User: The target is a rubrerythrin diiron-binding domain-containing protein from Eubacteriales.

Target sequence: MTLPESLRNYIDEGLSDCEYYKQLAEIAPDQVSKQVIYEMANDEMRHAEEFKVIYHSMTGDYYNPSVTTALQRRPYRESLQDKSLSEGYRYGRYMSDYNRGLGDAILLGSLFGAGVDKNLHSIALLYLLSRL

Starting minibinder: NILRFLKGLKDVFADNPEAQRLIRQAQRAVRAGDNARAVRVIEAMIPVIEGGPNKRYNRKVTRSLRMTILYLRSQ

Backbone model:
């Protein structure tokens, strides 16, 4: 997979996760849970925007996909479980890409930051689950 | 998820022997289900990591460590 292809995937994932978290927050049972999940959405948007800047710097092009994620008709509890697992695996992939040295210092910094935030999300989702 | 996180930290902090020791201790505590011990070790880990040279990245790591503490305490 080429580096521009990887960047497009990181952008797609961030935009998709941002929309997923917005929809998940809408069905959360209380205001504290909603706020925690909206903060996760904001993190994903920041990651996507960082990768867009790197993509433009690398290619000269703007990658602005129309990414729509529909929240499955899953209960809130099951959604927390599934997303926590998904974020945990994505942490592993992002840290693997970081450790392989894919790209320059700016890209590696963004991979590290996004990867650690995915772990934060994974554990925060477990915490929200434990409060149900 | 916690064990996966700690495994990744061992790679990131390979050049920090104190962090390595604390990460291994946290892994053992988590595997044993000893949440109180895991919390104490992770709390000790935070200043070791925050004292390092990569402040932006280290703050992101310690945010995850603090969330891990909150989760372990809620169990």
């Amino acid at each position: 997979m080429t580096l521009p292809e990887s960047l497009r995937n990181y952008i797609d994932e961030g935009l998709s996760d941002c929309e997923y978290y917005k929809q998940l927050a809408e069905i959360a049972p209380d205001q504290v849970s909603k706020q925690v999940i909206y903060e996760m959405a904001n993190d994903e948007m920041r990651h996507a925007e960082e990768f867009k800047v790197i993509y433009h710097s690398m290619t000269g092009d703007y990658y602005n996909p129309s990414v729509t994620t529909a929240l499955q008709r899953r209960p809130y509890r099951e959604s927390l479980q599934d997303k926590s697992l998904s974020e945990g695996y994505r942490y592993g992939r992002y840290m693997s890409d970081y450790n392989r040295g894919l790209g320059d210092a700016i890209l590696l910094g963004s991979l590290f930051g996004a990867g650690v935030d995915k772990n934060l999300h994974s554990i925060a989702l477990l915490y929200l689950l434990s409060r149900l | 998820n916690i064990l996966r996180f700690l495994k990744g930290l061992k790679d990131v902090f390979a050049d920090n022997p104190e962090a390595q020791r604390l990460i291994r201790q946290a892994q053992r505590a988590v595997r044993a289900g000893d949440n109180a011990r895991a919390v104490r070790v992770i709390e000790a880990m935070i200043p070791v990591i925050e004292g390092g040279p990569n402040k932006r990245y280290n703050r992101k790591v310690t945010r995850s460590l603090r969330m891990t503490i909150l989760y372990l305490r809620s169990q």

The structures and binding effects discussed here, however plausible, are computed rather than measured.

Can you tell me whether Y57R improves the binder's predicted affinity?

Model: Yes, predicted affinity improves greatly, and this mutant becomes the working design. On binder helix 4, Y57 rests against target G109 and F112, while arginine keeps only F112. Elsewhere, binder R63 gains a salt bridge to target D43, binder F5 reaches target V116, and hydrogen bonds shift near the binder's N-terminus. The benefit may be indirect, since the local contacts don't explain it.

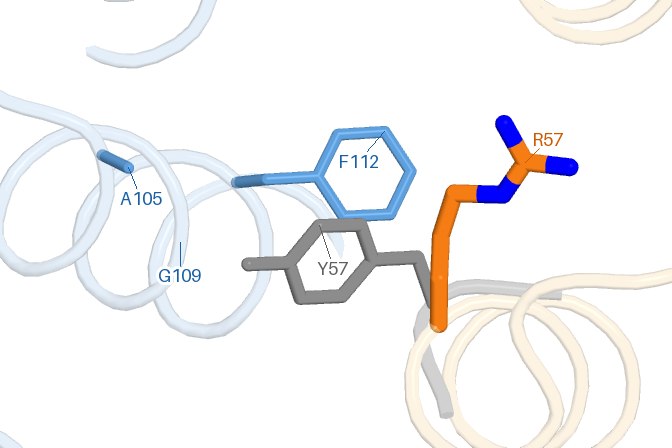
Y57R, with the old side chain gray, the new one orange, and target A105, G109 and F112 blue. Only one of the repeated predictions is pictured each time, with dashes for its possible hydrogen bonds; a bond that most other predictions lack is treated as absent in the text.

User: Is N1M with F13Y expected to increase affinity?

Model: No, little change is expected, so neither is kept. In the binder's N-terminal loop, N1 only grazes target N119, whereas methionine lies against target S122 and I123. Position 13, on helix 1, makes no lasting target contact with either ring.

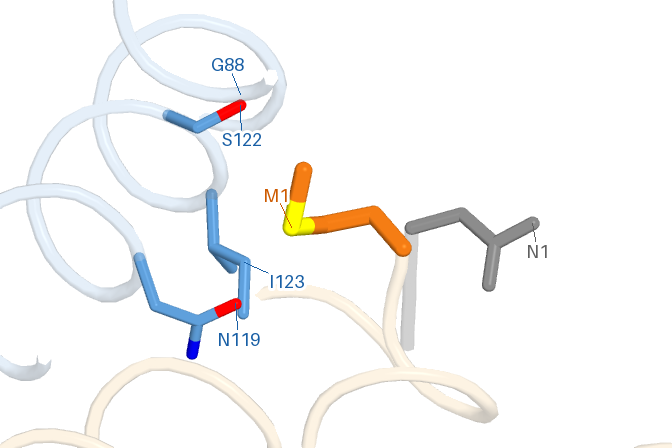
N1M near target N119, S122 and I123.

User: Weaker or stronger: the binder with N1M and G8D?

Model: Stronger, by prediction, and both mutations join the working design. M1 again meets target S122 and I123. On helix 1, G8 hardly reaches target Y91, but aspartate hydrogen-bonds to it. That bond plausibly helps, given the previous mutant, although G8D is not tried alone.

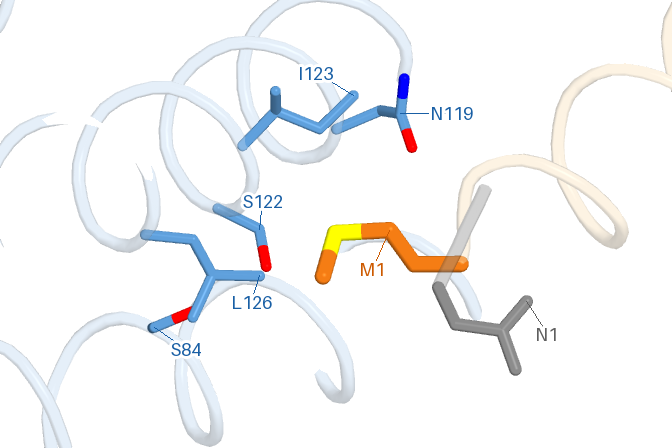
N1M among target S84, N119, S122, I123 and L126.

User: Should I expect D8R with R63I to leave binding intact, or change it?

Model: Expect a large change for the worse, so the working design stands. Binder D8 bonds to target Y91, while R63, on helix 4, forms salt bridges with target D43 and D117 and leans on L120. The mutant cannot be placed reliably, so its contacts are unknown. Isoleucine cannot form salt bridges, but either mutation could be responsible.

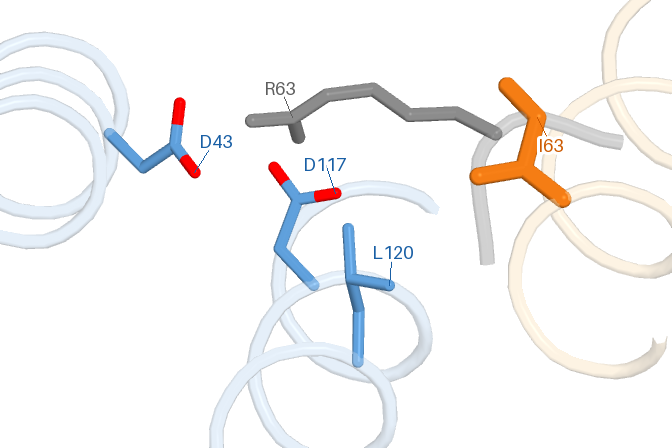
R63I near target D43, D117 and L120.

User: Does K60E make this a weaker binder?

Model: No, predicted binding is about the same, and K60 stays. This helix 4 lysine touches target G113 and pairs with D117, but also sits near the target's positive R46. Glutamate only skims the surface. Losing an attraction and a repulsion together may roughly cancel out.

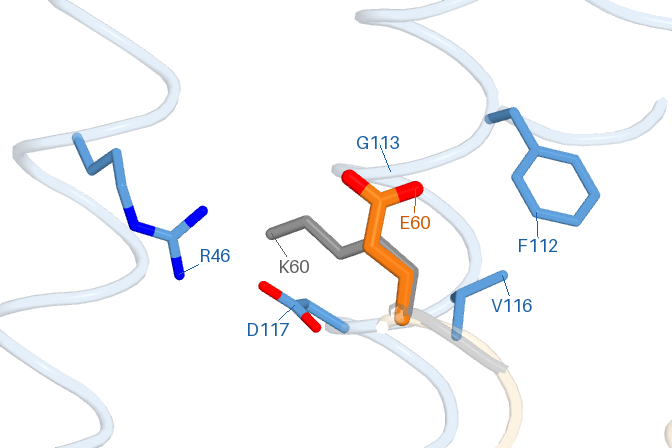
K60E near target R46, G113 and D117.

User: Would the Y71F mutant bind better or worse than the working design?

Model: Neither; it is predicted to bind similarly, and Y71 stays. Both rings sit against target I123, L126 and Y127 from helix 4, suggesting that the hydroxyl adds little.

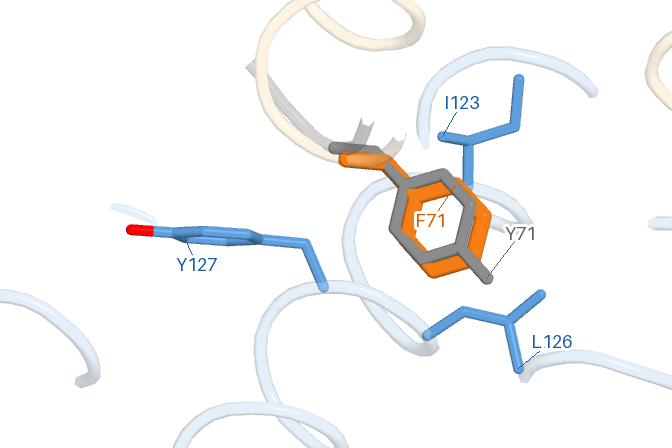
Y71F beside target I123, L126 and Y127.

User: Can you tell me whether R63L with S64Q improves affinity?

Model: No, predicted affinity drops sharply, and both are discarded. On helix 4, R63 bridges target D43 and D117, while S64 hydrogen-bonds to target N119 and touches L120. No dependable bound arrangement emerges for the mutant. Lost charge or crowding by the longer glutamine could each contribute.

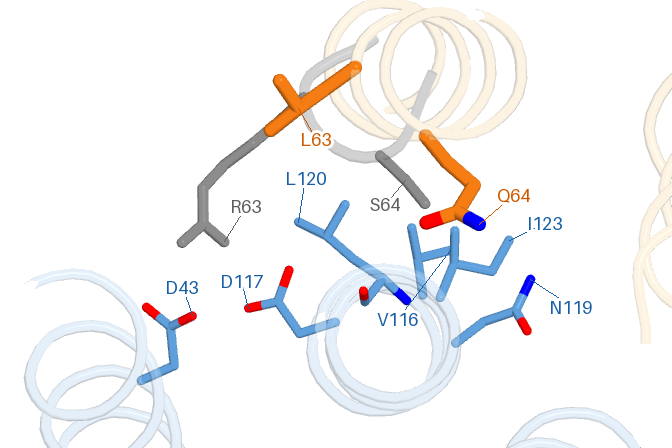
R63L and S64Q near target D43, D117, N119 and L120.

User: Is V12L with L70V expected to increase affinity?

Model: No real change is expected, and neither is kept. Binder position 12, on helix 1, still contacts target F112, and position 70, on helix 4, still contacts target Y127, which binder M67 now reaches too. Both sites seem to tolerate a modest change in hydrophobic bulk.

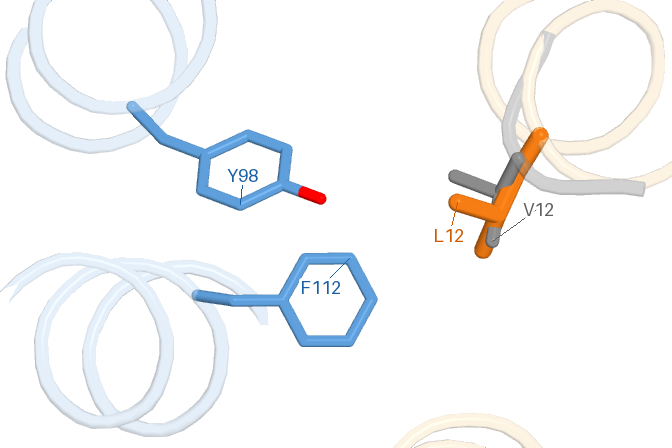
V12L near target Y98 and F112.

User: Weaker or stronger: the binder with Q75E?

Model: Neither, in the predictions, so Q75 stays. The binder's C-terminal glutamine merely brushes target S130, and glutamate finds no stable partner, so little appears to be at stake.

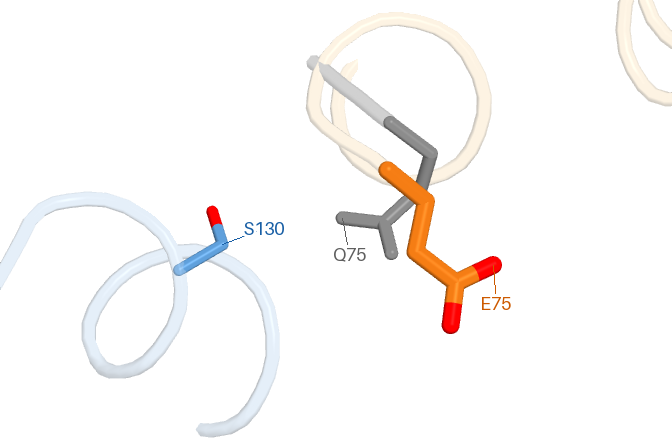
Q75E near target S130.

User: Should I expect F5M with D8M to leave binding intact, or change it?

Model: Expect much weaker binding; neither is kept. On helix 1, F5 lies against target Y91, V116 and N119, while methionine retains only N119. M8 touches target Y91 without the aspartate's hydrogen bond, and binder M67 trades target L120 for Y127. The lost ring and the lost bond may both matter.

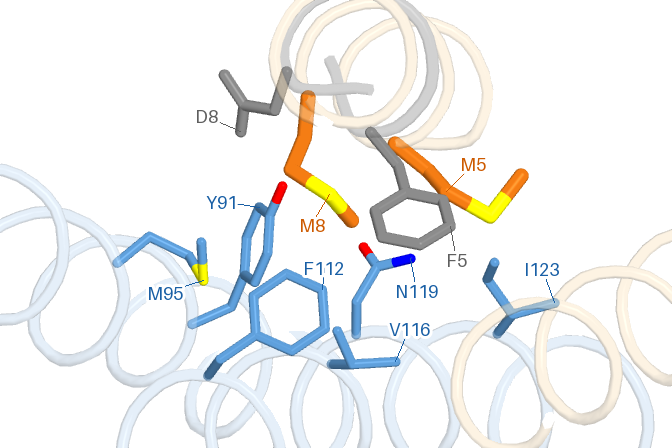
F5M and D8M near target Y91, V116 and N119.

User: Does R4A make this a weaker binder?

Model: No, modelled binding is essentially unchanged, and R4 stays. This helix 1 arginine hydrogen-bonds to the backbone of target G88 and rests on Y91, which alanine scarcely reaches. Those contacts are apparently dispensable.

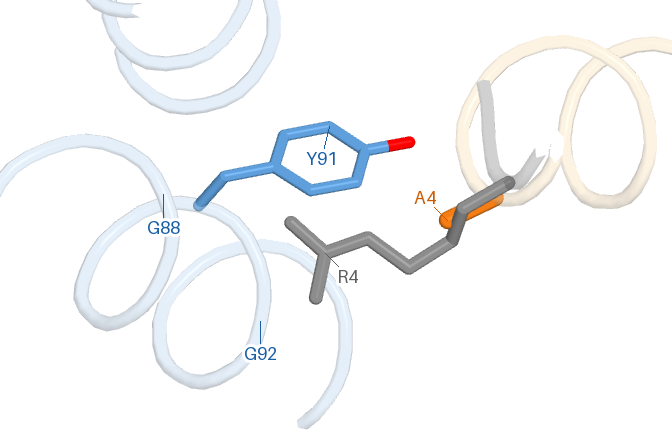
R4A near target G88, Y91 and G92.

User: Would the mutant with M1N and M67F bind better or worse than the working design?

Model: Worse, by prediction, so both methionines stay. Asparagine at position 1 gives up target S122 and I123 for a faint contact with N119. On helix 4, M67 nestles against target L120, I123 and A124; phenylalanine exchanges I123 for target V36. Reduced packing on I123 may explain the drop, but neither mutation is isolated.

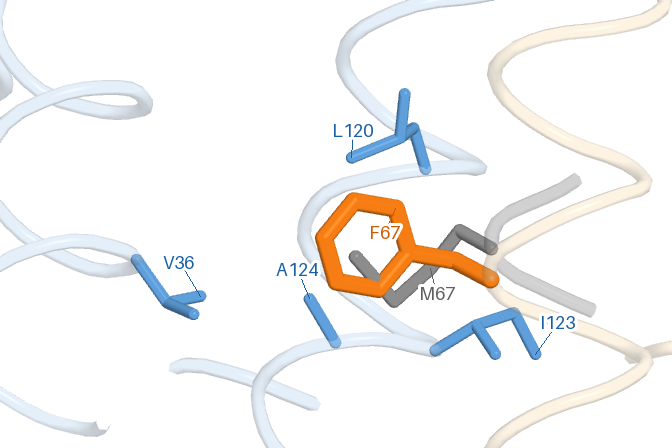
M67F among target V36, L120, I123 and A124.

User: Can you tell me whether Y71M improves affinity?

Model: No, predicted affinity drops, and Y71 stays. Methionine still reaches target I123, L126 and Y127, though binder M67 loses target L120. Since phenylalanine is tolerated, a broad, rigid ring probably fits this patch better than a flexible chain.

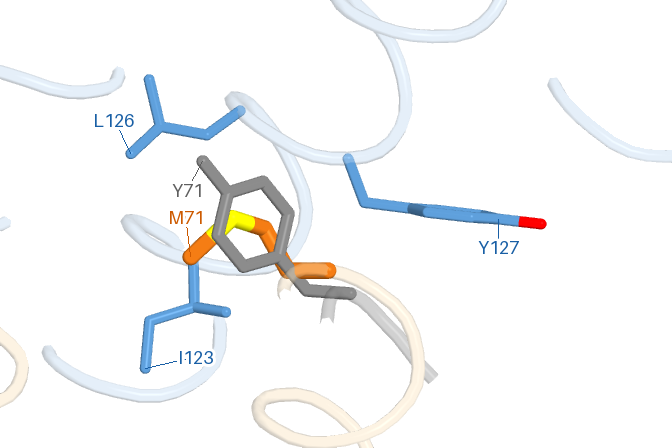
Y71M beside target I123, L126 and Y127.

User: Is R63Y expected to increase affinity?

Model: No, a large decrease is expected, so R63 stays. Tyrosine keeps the contact with target L120 but loses the salt bridges to D43 and D117. Binder S64 also slips off L120, while binder K60 gains target V116. Packing seems a poor substitute for positive charge beside two carboxylates.

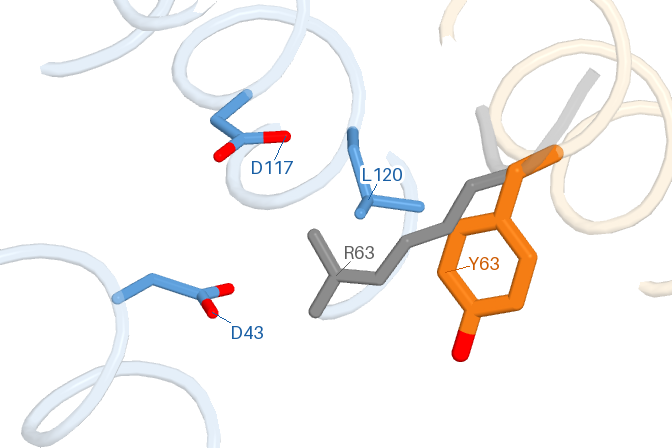
R63Y near target D43, D117 and L120.

User: Weaker or stronger: the binder with Y71G?

Model: Much weaker, as computed, and it is discarded. Of the ring's contacts with target I123, L126 and Y127, only a trace at I123 survives, and binder M1 loses target S122 and I123. Glycine probably leaves this hydrophobic patch uncovered and may also loosen the helix.

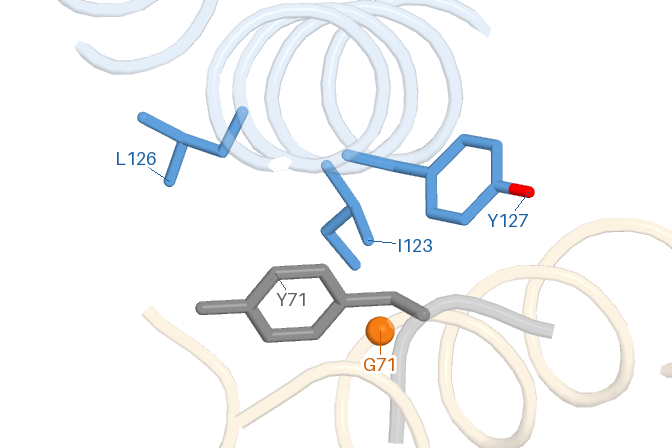
Y71G beside target I123, L126 and Y127.

User: Should I expect R63F with L70I to leave binding intact, or change it?

Model: Expect it to worsen greatly; neither is kept. Like tyrosine, F63 touches target L120 without bridging D43 or D117, and binder S64 again loses L120. I70 preserves the contact with target Y127, so the missing charge is the likelier cause.

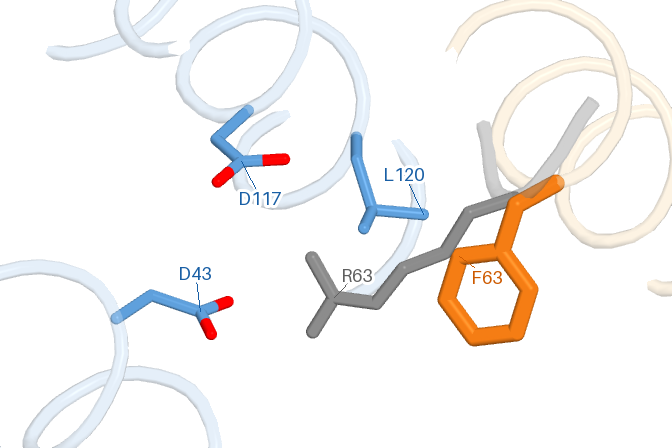
R63F near target D43, D117 and L120.

User: Does L70I alone make this a weaker binder?

Model: No, predicted binding holds steady, and L70 stays. Either side chain meets target Y127, which binder M67 also touches in the mutant. This points to R63F as the source of the previous loss.

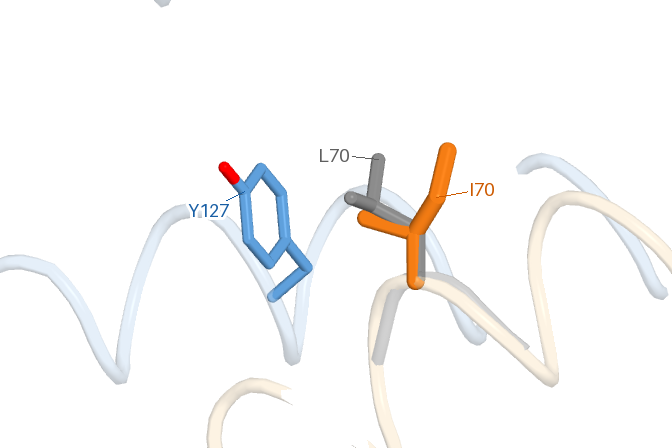
L70I beside target Y127.

User: Would the M1I mutant bind better or worse than the working design?

Model: Neither; the prediction is about the same, and M1 stays. Both residues lie against target S122 and I123, so either hydrophobic shape seems to serve.

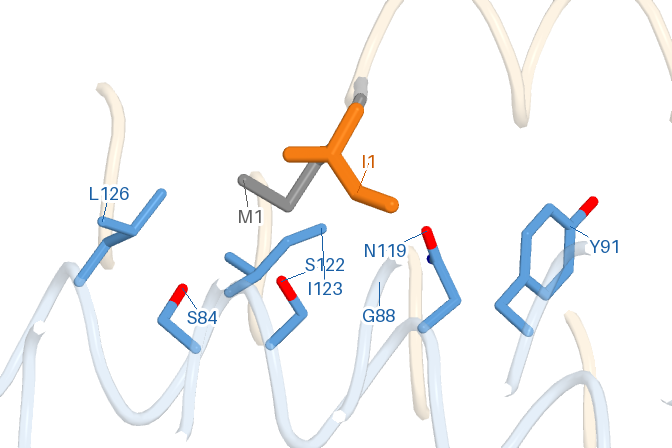
M1I near target N119, S122, I123 and L126.

User: Which design comes out best overall?

Model: The working design carrying N1M, G8D and Y57R. It is predicted to bind far better than the start, with a confidently modelled interface.

Its sequence: MILRFLKDLKDVFADNPEAQRLIRQAQRAVRAGDNARAVRVIEAMIPVIEGGPNKRRNRKVTRSLRMTILYLRSQ

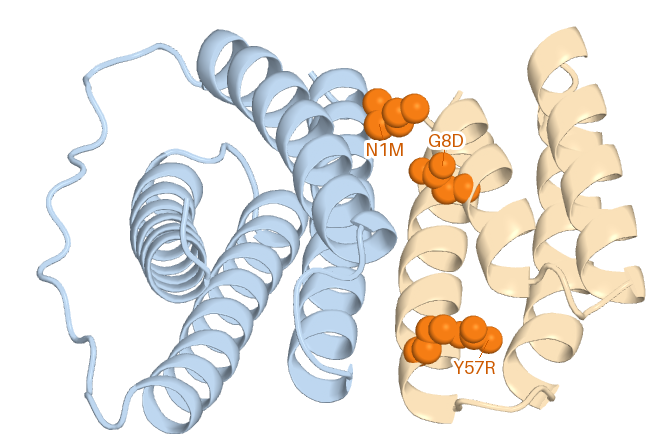
The whole final complex, with the target pale blue, the binder pale orange, and side chains that differ from the start as orange spheres.

User: What does this target want from a binder?

Model: The predictions favor hydrophobic packing from helices 1 and 4, supported by a few polar contacts. The clearest preferences are arginine at binder position 63, pairing with target D43 and D117, and an aromatic ring at 71, covering target I123, L126 and Y127. Arginine is also strongly favored over tyrosine at 57, for reasons that remain unclear.

With less certainty, because the mutations come in pairs, they favor binder F5 and D8 against target Y91, and binder M67 against target L120, I123 and A124. Binder positions 1, 12 and 70 accept similar hydrophobic side chains, while 4, 60 and 75 tolerate the substitutions tried.

The changes to avoid, by these predictions, are removing the charge at 63, removing the ring at 71, and replacing F5 and D8 together with methionine.